Study Notes: A Minibinder Against Cyanobacterial Thioredoxin

The target is thioredoxin from a cyanobacterium, a small protein that reduces disulfide bonds in other proteins through a Cys-Gly-x-Cys motif.

Target sequence: MSLTVDQITFNHEVLGASVPVLVNFWAPWCGVCRMVSPMLTDLQTQWQGQIKLVSINADENLKLANAYRLKNLPTVMLFDRGTLQCRFEDFQDRDDFRNAAENLQMALESLMLRQGCSA

Starting binder sequence: NNKGISPEALRRVADILQEKAEEGEKVSPFQIYFIFNNELGDIDIAYELAQKATNLSLKEYIEFLREKIKELQ

In silico complex, binder last:
């Protein structure tokens, strides 16, 4: 389940989060954006409580969109402890979604290893 | 130096927005930012121009662009 975030709440909910945050930039007119949610929900379920999922409507948050230099939608970002770790954009086919999911999984595994949580 | 804003690029974007307005489409400031970035290849200028749309109707914004074109010529 994703939390809706805007430019007023971004610092608290994303940069201030105690767990890694998956950020989904979307817009109502973006049909491809609807295909990102299942991918991110699957990751959230897999990492149960260890990651946070947020969504940001770019149509309503131009300043925030420009701060992160958005050039297209959907754009997915991974933050950890206030720092942008990776981003994915230019989604055109199913391979792009699969590649993003695989790379997000690897990035999350790497982050959790640095926290000493590997067993 | 002007900021490298081409009157021709502004006119192309104004024409794009005019066509959308005639078709009854809603166009957000973020969509304007996207259109300008594609036309100008300068995301900072695209942002500056798109911010002008934040409190204008689409018709008012198109008029703003037409006036800016006159100022640059």
């Amino acid at each position: 389940m994703s939390l809706t975030v805007d430019q007023i709440t971004f610092n608290h909910e994303v940069l201030g989060a105690s767990v890694p945050v998956l950020v989904n930039f979307w817009a109502p007119w973006c049909g491809v954006c609807r295909m990102v949610s299942p991918m991110l929900t699957d990751l959230q379920t897999q990492w149960q409580g260890q990651i946070k999922l947020v969504s940001i409507n770019a149509d309503e948050n131009l300043k925030l969109a420009n701060a992160y230099r958005l050039k297209n939608l959907p754009t997915v970002m991974l933050f950890d402890r206030g720092t942008l770790q990776c981003r994915f954009e230019d989604f055109q086919d199913r391979d792009d979604f699969r590649n993003a999911a695989e790379n997000l999984q690897m990035a999350l595994e790497s982050l959790m290893l640095r926290q000493g949580c590997s067993a | 130096n002007n900021k490298g804003i081409s009157p021709e690029a502004l006119r192309r974007v104004a024409d794009i927005l005019q066509e959308k307005a005639e078709e009854g489409e809603k166009v957000s400031p973020f969509q304007i930012y996207f259109i300008f970035n594609n036309e100008l290849g300068d995301i900072d200028i695209a942002y500056e121009l798109a911010q002008k749309a934040t409190n204008l109707s689409l018709k008012e914004y198109i008029e703003f662009l037409r006036e800016k074109i006159k100022e640059l010529q």

Every structure and every outcome below is computed, not measured: effects are inferred by comparing modelled interfaces, and real binding is unknown.

The 73-residue starting design sits on target helix residues A58 to N66 and on loop residues W29 and R69 to L73. Binder helix 2 supplies F30, which fills a largely greasy patch formed by target W29, A58, D59, L62, A65 and L73. Beside it, Y33 hydrogen-bonds to target N66 and to the backbone of L70, Q31 rests on W29, and F34 lies against K71 and N72. From helix 3, D44 forms a salt bridge with target R69, I43 touches R69 and K71, and Y47 covers L62, K63 and N66. In the loop before helix 2, S28 hydrogen-bonds to target D59. Each step is tested against the incumbent, the best design so far.

Step 1. What happens when the starting design takes F30Y in helix 2 together with Y47D and A50E in helix 3?
Prediction: the trio is expected to reduce affinity sharply, and the incumbent stays. F30 had filled the patch around target W29 and L62, Y47 had covered L62, K63 and N66, and A50 had only grazed L62. The model finds no reliable bound arrangement for the variant, so its new contacts cannot be read. One possible reason is that D47, short and charged, cannot cover target L62 as a tyrosine ring does.

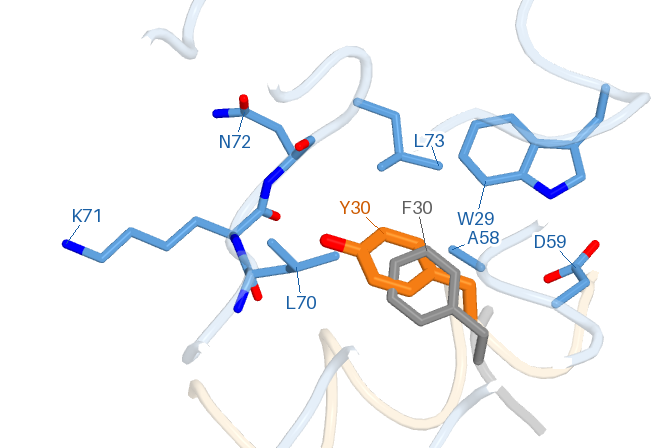
Close-up of F30Y with target residues W29, A58, D59, L70, K71, N72 and L73; the old side chain is gray, the new one orange and the target's residues blue. Only one of the repeated predictions is pictured each time, with dashes for its possible hydrogen bonds; the text follows the consensus of the predictions, so the two can differ.

Step 2. How does the starting design respond to F34Y in helix 2 with A50R and Q51M in helix 3?
Prediction: binding is predicted to weaken greatly, so none of the three is kept. F34 had rested on target K71 and N72, while A50 and Q51 had lightly met L62. Again the modelled complex is too uncertain to show what replaces them. R50 may be a poor neighbor for target L62, since it brings charge to a greasy side chain.

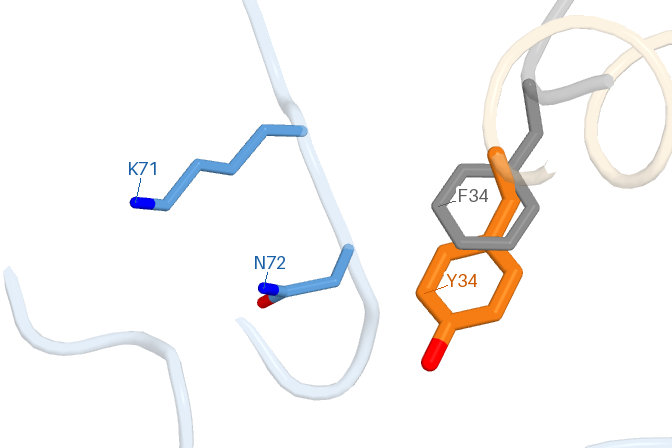
Close-up of F34Y with target residues K71 and N72.

Step 3. Does N37W in helix 2, paired with E67Q in helix 4, help or hurt?
Prediction: this pair is expected to reduce affinity by a large margin, and the incumbent is unchanged. N37 had made only slight contact with target K71, whereas W37 lies firmly against it. Position 67 has no steady target contact before or after. The contacts therefore do not explain the drop: a fuller local contact comes with a worse prediction.

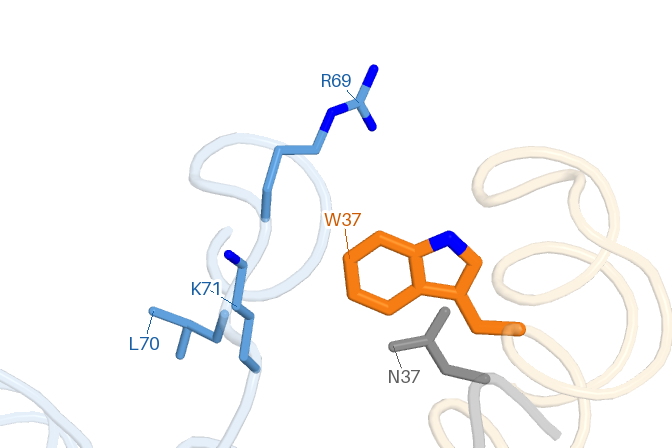
Close-up of N37W with target residues R69, L70 and K71.

Step 4. N37W returns, now with N2P near the start of the chain and I43A in helix 3. What is the result?
Prediction: the combination is predicted to strengthen binding, and all three substitutions carry forward. W37 now rests on target R69 and K71. A43 keeps contact with R69 but gives up K71, and residue 2 touches nothing. S28 gains a hydrogen bond to W29, P29 meets D59, and the F30 backbone hydrogen-bonds to D59. In exchange, Y33 loses L62 and the L70 backbone, and F34 loses N72. W37 also appeared in step 3, so it cannot be given the credit alone.

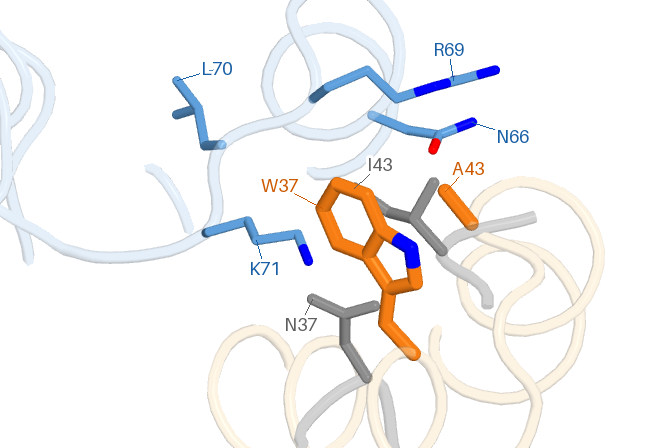
Close-up of I43A and N37W with target residues N66, R69, L70 and K71.

Step 5. What if the new incumbent takes Q31L, F34E and W37K in helix 2, plus Y47I in helix 3?
Prediction: affinity is expected to fall, and the incumbent holds. L31 loses target W29, and E34 still lies on K71. K37 trades R69 and K71 for a hydrogen bond to N66, while I47 keeps L62 and K63 but not N66. D44 also loses its hydrogen bond to N66, though F30 gains K71 and Y33 regains L62. Placing K37 near two positively charged target residues may be part of the cost.

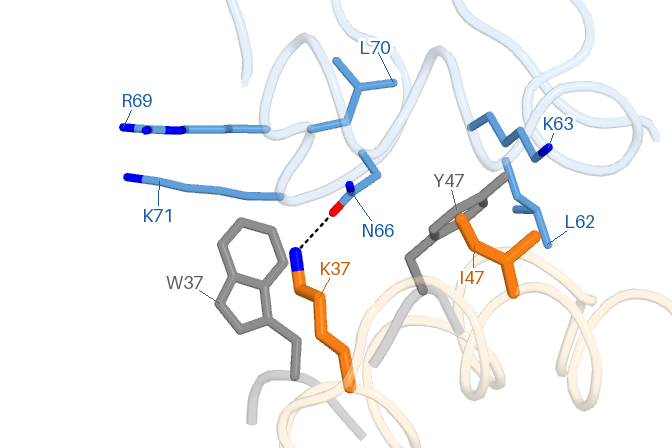
Close-up of Y47I and W37K with target residues L62, K63, N66, R69, L70 and K71.

Step 6. Can the incumbent accept W37N, A43Q and Y47R along with S57T, which lies in a loop away from the target?
Prediction: the set is predicted to weaken binding severely and is dropped. It replaces W37 on target R69 and K71, A43 on R69, and Y47 on L62, K63 and N66. No dependable bound pose emerges to show the new contacts. R47 would bring positive charge toward target K63, a plausible source of repulsion.

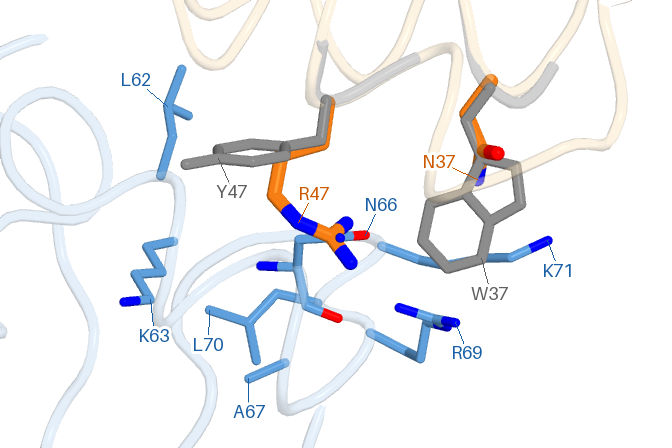
Close-up of Y47R and W37N, the variant laid onto the earlier design's pose, with target residues L62, K63, N66, A67, R69, L70 and K71.

Step 7. How do the milder substitutions S28A, F30Y, Y47F and A50V fare together?
Prediction: they are expected to reduce affinity, though not drastically, and the incumbent remains. Much of the interface survives. Y30 keeps most of the F30 patch and adds hydrogen bonds to the target backbone at L70 and N72; F47 keeps the contacts of Y47; V50 gains L62. The clear loss is at position 28, where alanine still touches W29 but has no hydroxyl to replace the hydrogen bonds to W29 and D59. That may matter, although the set does not isolate it.

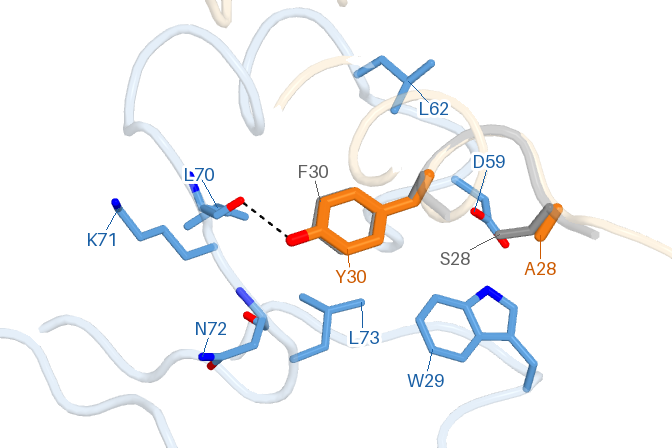
Close-up of F30Y and S28A with target residues W29, D59, L62, L70, K71, N72 and L73.

Step 8. What follows from P29L, Y33Q and W37R in helix 2 with A50S in helix 3?
Prediction: a large loss of binding strength is predicted, and nothing carries forward. The incumbent has P29 against target D59, Y33 hydrogen-bonded to N66, and W37 over R69 and K71. The variant's placement is too unsure to reveal its own contacts. R37 would face target residues of like charge, which is one likely difficulty.

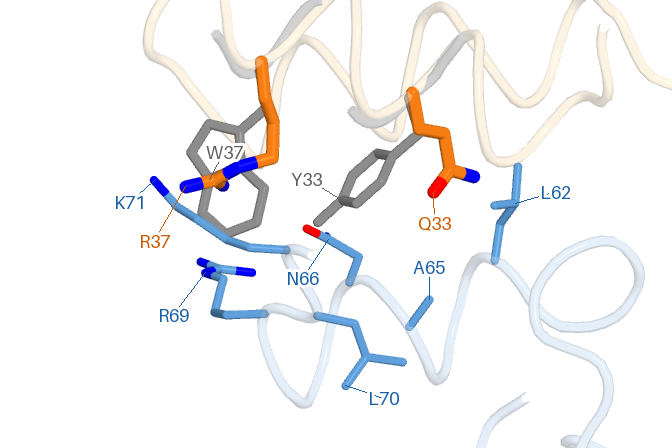
Close-up of W37R and Y33Q, the variant laid onto the earlier design's pose, with target residues L62, A65, N66, R69, L70 and K71.

Step 9. Y33Q comes back, this time with A50G and T54V in helix 3. Is the outcome any different?
Prediction: no, this version too is expected to reduce affinity heavily, and the incumbent stands. Y33 both touches target N66 and hydrogen-bonds to it; A50 and T54 make only light contact, near L62 and D59. The model again fails to place the variant with confidence. Glutamine is polar but lacks an aromatic ring, so it may not replace both roles of Y33.

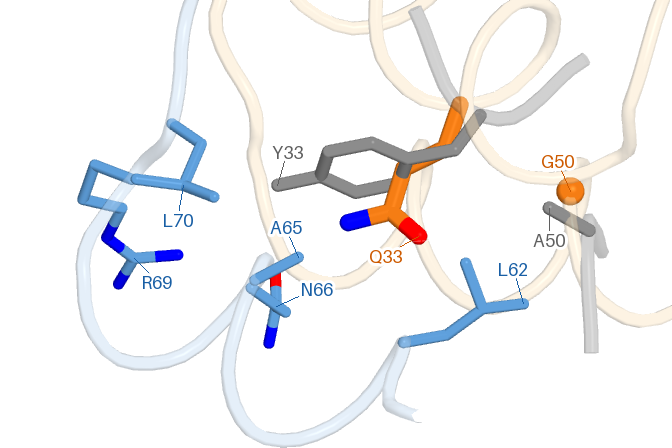
Close-up of Y33Q and A50G with target residues L62, A65, N66, R69 and L70.

Step 10. What does the incumbent lose or gain with W37Q and T54K?
Prediction: the pair is predicted to weaken binding by a wide margin and is not kept. Q37 gives up target R69 and K71 and merely brushes L70. K54 loses the faint contacts T54 had with D59 and L62, and P29 comes away from D59, while Q51 gains L62. The smaller, non-aromatic Q37 probably offers less surface to the target than tryptophan.

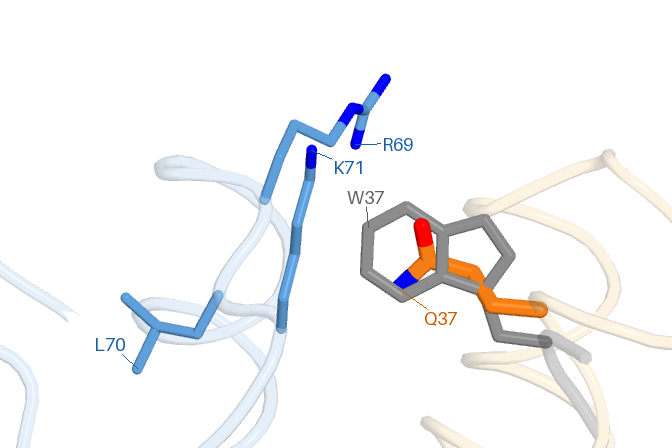
Close-up of W37Q with target residues R69, L70 and K71.

Step 11. Would F30T in helix 2 and D44E in helix 3 be tolerated?
Prediction: not fully; the pair is expected to reduce affinity, and the incumbent stays. T30 hydrogen-bonds to target D59 and to the A58 backbone, but it loses W29, L62, A65, L70, N72 and L73. E44 keeps both the salt bridge with R69 and the hydrogen bond to N66. Threonine is likely too small and too polar to fill the patch that F30 occupies.

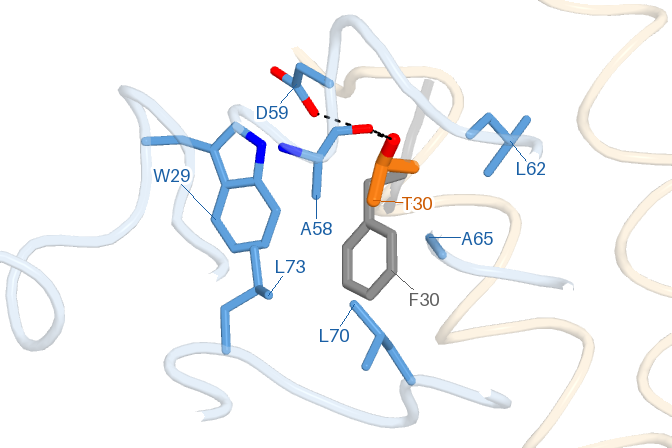
Close-up of F30T with target residues W29, A58, D59, L62, A65, L70 and L73.

Step 12. How does the incumbent respond to S28T, A43L and Y47Q?
Prediction: binding is predicted to weaken greatly, and all three are left behind. S28 had hydrogen-bonded to target W29 and D59, A43 had met R69, and Y47 had covered L62, K63 and N66. With no trustworthy pose for the variant, its replacement contacts stay unknown. L43 is bulkier than alanine and may crowd the space near R69, but the three effects cannot be separated.

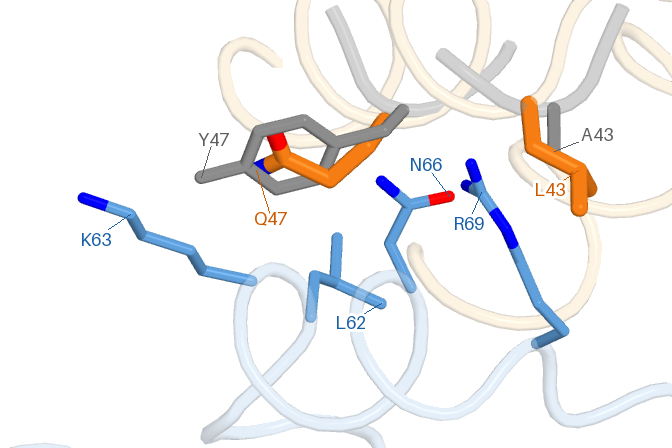
Close-up of Y47Q and A43L with target residues L62, K63, N66 and R69.

Step 13. What if P29S, A43V, D44E and Y47F are combined?
Prediction: the combination is expected to reduce affinity strongly, so the incumbent is retained. The residues replaced had met target D59 (P29), R69 (A43 and D44), N66 (D44 and Y47), and L62 and K63 (Y47). The bound arrangement is once more unresolved. F47 in step 7 and E44 in step 11 kept their contacts within less damaging sets, so the contacts alone do not explain this larger fall.

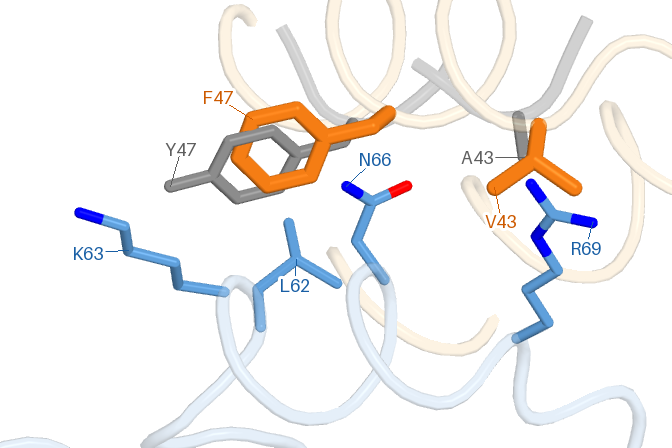
Close-up of Y47F and A43V with target residues L62, K63, N66 and R69.

Step 14. Does F34L in helix 2, with N55D near the end of helix 3, change the picture?
Prediction: yes, the pair is predicted to strengthen binding, and both substitutions join the incumbent. L34 rests on target K71 just as F34 did, and residue 55 has no steady contact in either form. The listed contacts do not account for the gain, nor do they show which substitution brings it.

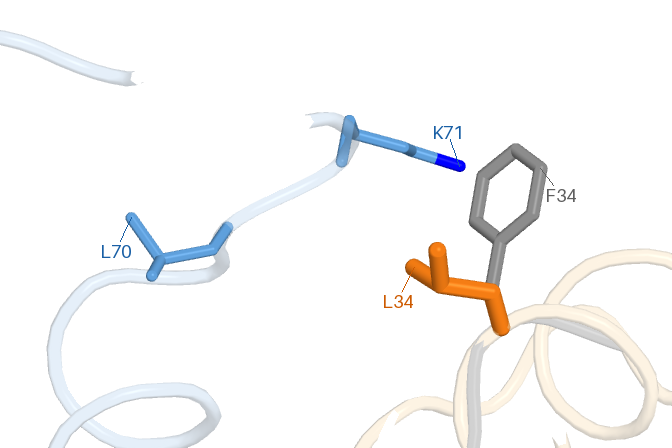
Close-up of F34L with target residues L70 and K71.

Step 15. What becomes of the updated incumbent with S28G, L34N, D44E and Y47W?
Prediction: affinity is expected to drop, and the incumbent keeps its place. N34, E44 and W47 all preserve the contacts of the residues they replace. F30 gains target N72, and Q31 gains a hydrogen bond to W29. G28, however, only skims W29 and D59, to which S28 had hydrogen-bonded. Losing that hydroxyl may contribute, as in step 7.

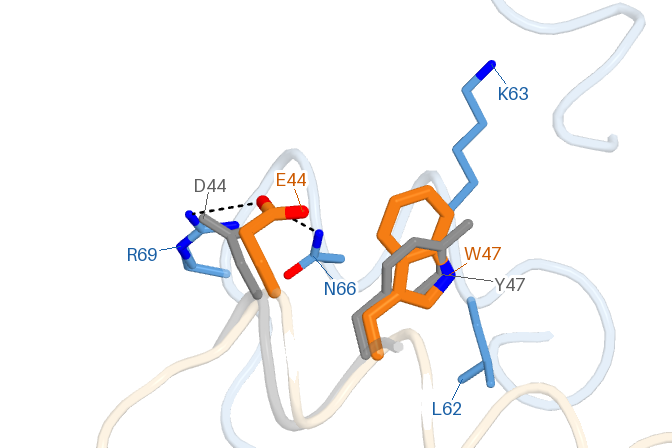
Close-up of Y47W and D44E with target residues L62, K63, N66 and R69.

Step 16. Can W37S, D44Y and Q51Y replace the incumbent's residues?
Prediction: they are predicted to weaken binding severely, and none is adopted. S37 loses target R69 and K71, and Y44 loses both its salt bridge with R69 and its hydrogen bond to N66. Y51 makes the same slight contact with L62 as Q51. Elsewhere, Y33 loses its hydrogen bond to N66 and S28 the one to W29, while L34 gains W29. A neutral tyrosine cannot form the salt bridge that D44 makes, a probable part of the cost.

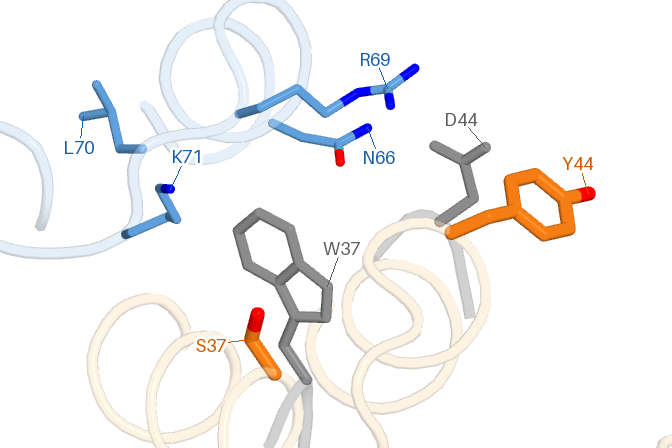
Close-up of D44Y and W37S with target residues N66, R69, L70 and K71.

Step 17. Do I5M, E8A, L10I and N38E matter, given that all lie away from the target?
Prediction: the set is expected to enhance affinity, and all four substitutions carry forward. None of these positions has a steady target contact before or after, so the interface does not explain the gain. An indirect effect through the binder's own fold is possible, but the contacts cannot confirm it.

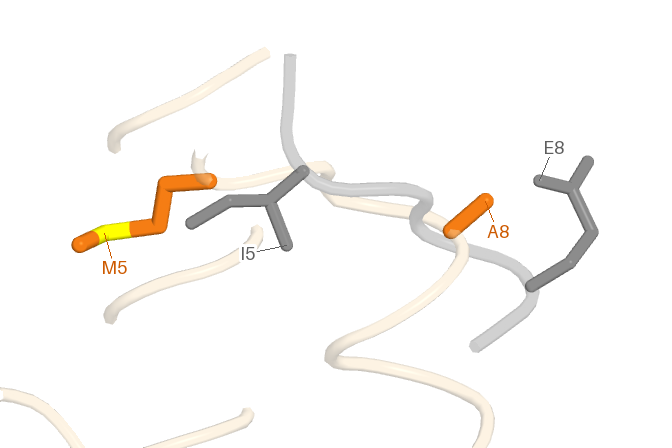
Close-up of I5M and E8A, with no target residue close enough to be drawn.

Step 18. What is the effect of F30Q in helix 2 with Y47R, A50P and Q51M in helix 3?
Prediction: a steep loss of affinity is expected, and the incumbent is unchanged. F30 had filled the patch from target W29 to L73, Y47 had covered L62, K63 and N66, and A50 and Q51 had lightly met L62. No convincing pose shows what the variant does instead. Polar Q30 is probably a poor match for the greasy side chains around F30.

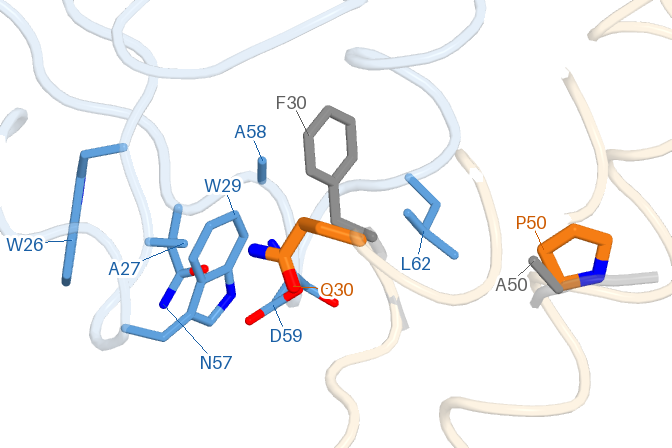
Close-up of F30Q and A50P, the variant laid onto the earlier design's pose, with target residues W26, A27, W29, N57, A58, D59 and L62.

The overall best is therefore the design from step 17, which is predicted to bind far more strongly than the start. It carries N2P, I5M, E8A, L10I, F34L, N37W, N38E, I43A and N55D.

Final binder sequence: NPKGMSPAAIRRVADILQEKAEEGEKVSPFQIYLIFWEELGDADIAYELAQKATDLSLKEYIEFLREKIKELQ

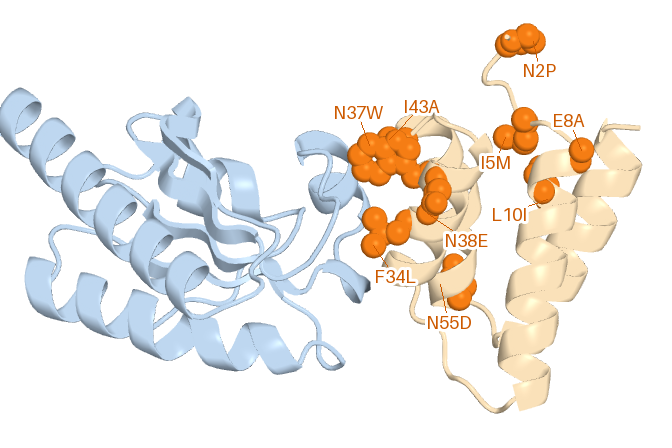
The whole final complex, with the target pale blue, the binder pale orange, and the side chains that differ from the start shown as orange spheres.

What does this target want from a binder? The predictions favor a large aromatic side chain at position 30, set into the patch around target W29, L62 and L73. Phenylalanine is kept throughout, while tyrosine, threonine and glutamine all appear in losing sets. They also favor tyrosine at 33 and 47 to meet target N66, with Y47 covering L62 and K63 as well. Even F47 and W47, which can keep those contacts, come in weaker combinations.

Near target R69 and K71, the predictions favor an acid at 44, with aspartate retained over glutamate, and tryptophan at 37 alongside a small alanine at 43. The tryptophan's value depends on its context, as step 3 shows. Leucine at 34 and serine at 28 complete the contact surface.

What the predictions advise against is positive charge facing K63, R69 or K71, small or polar residues in place of F30, and loss of the S28 hydroxyl. Changes at 50, 51 and 54 never appear in a winning set. Nearly all of these lessons come from grouped substitutions, so each is a lead to test singly. Some predicted gains also arise away from the interface, where contacts offer no explanation.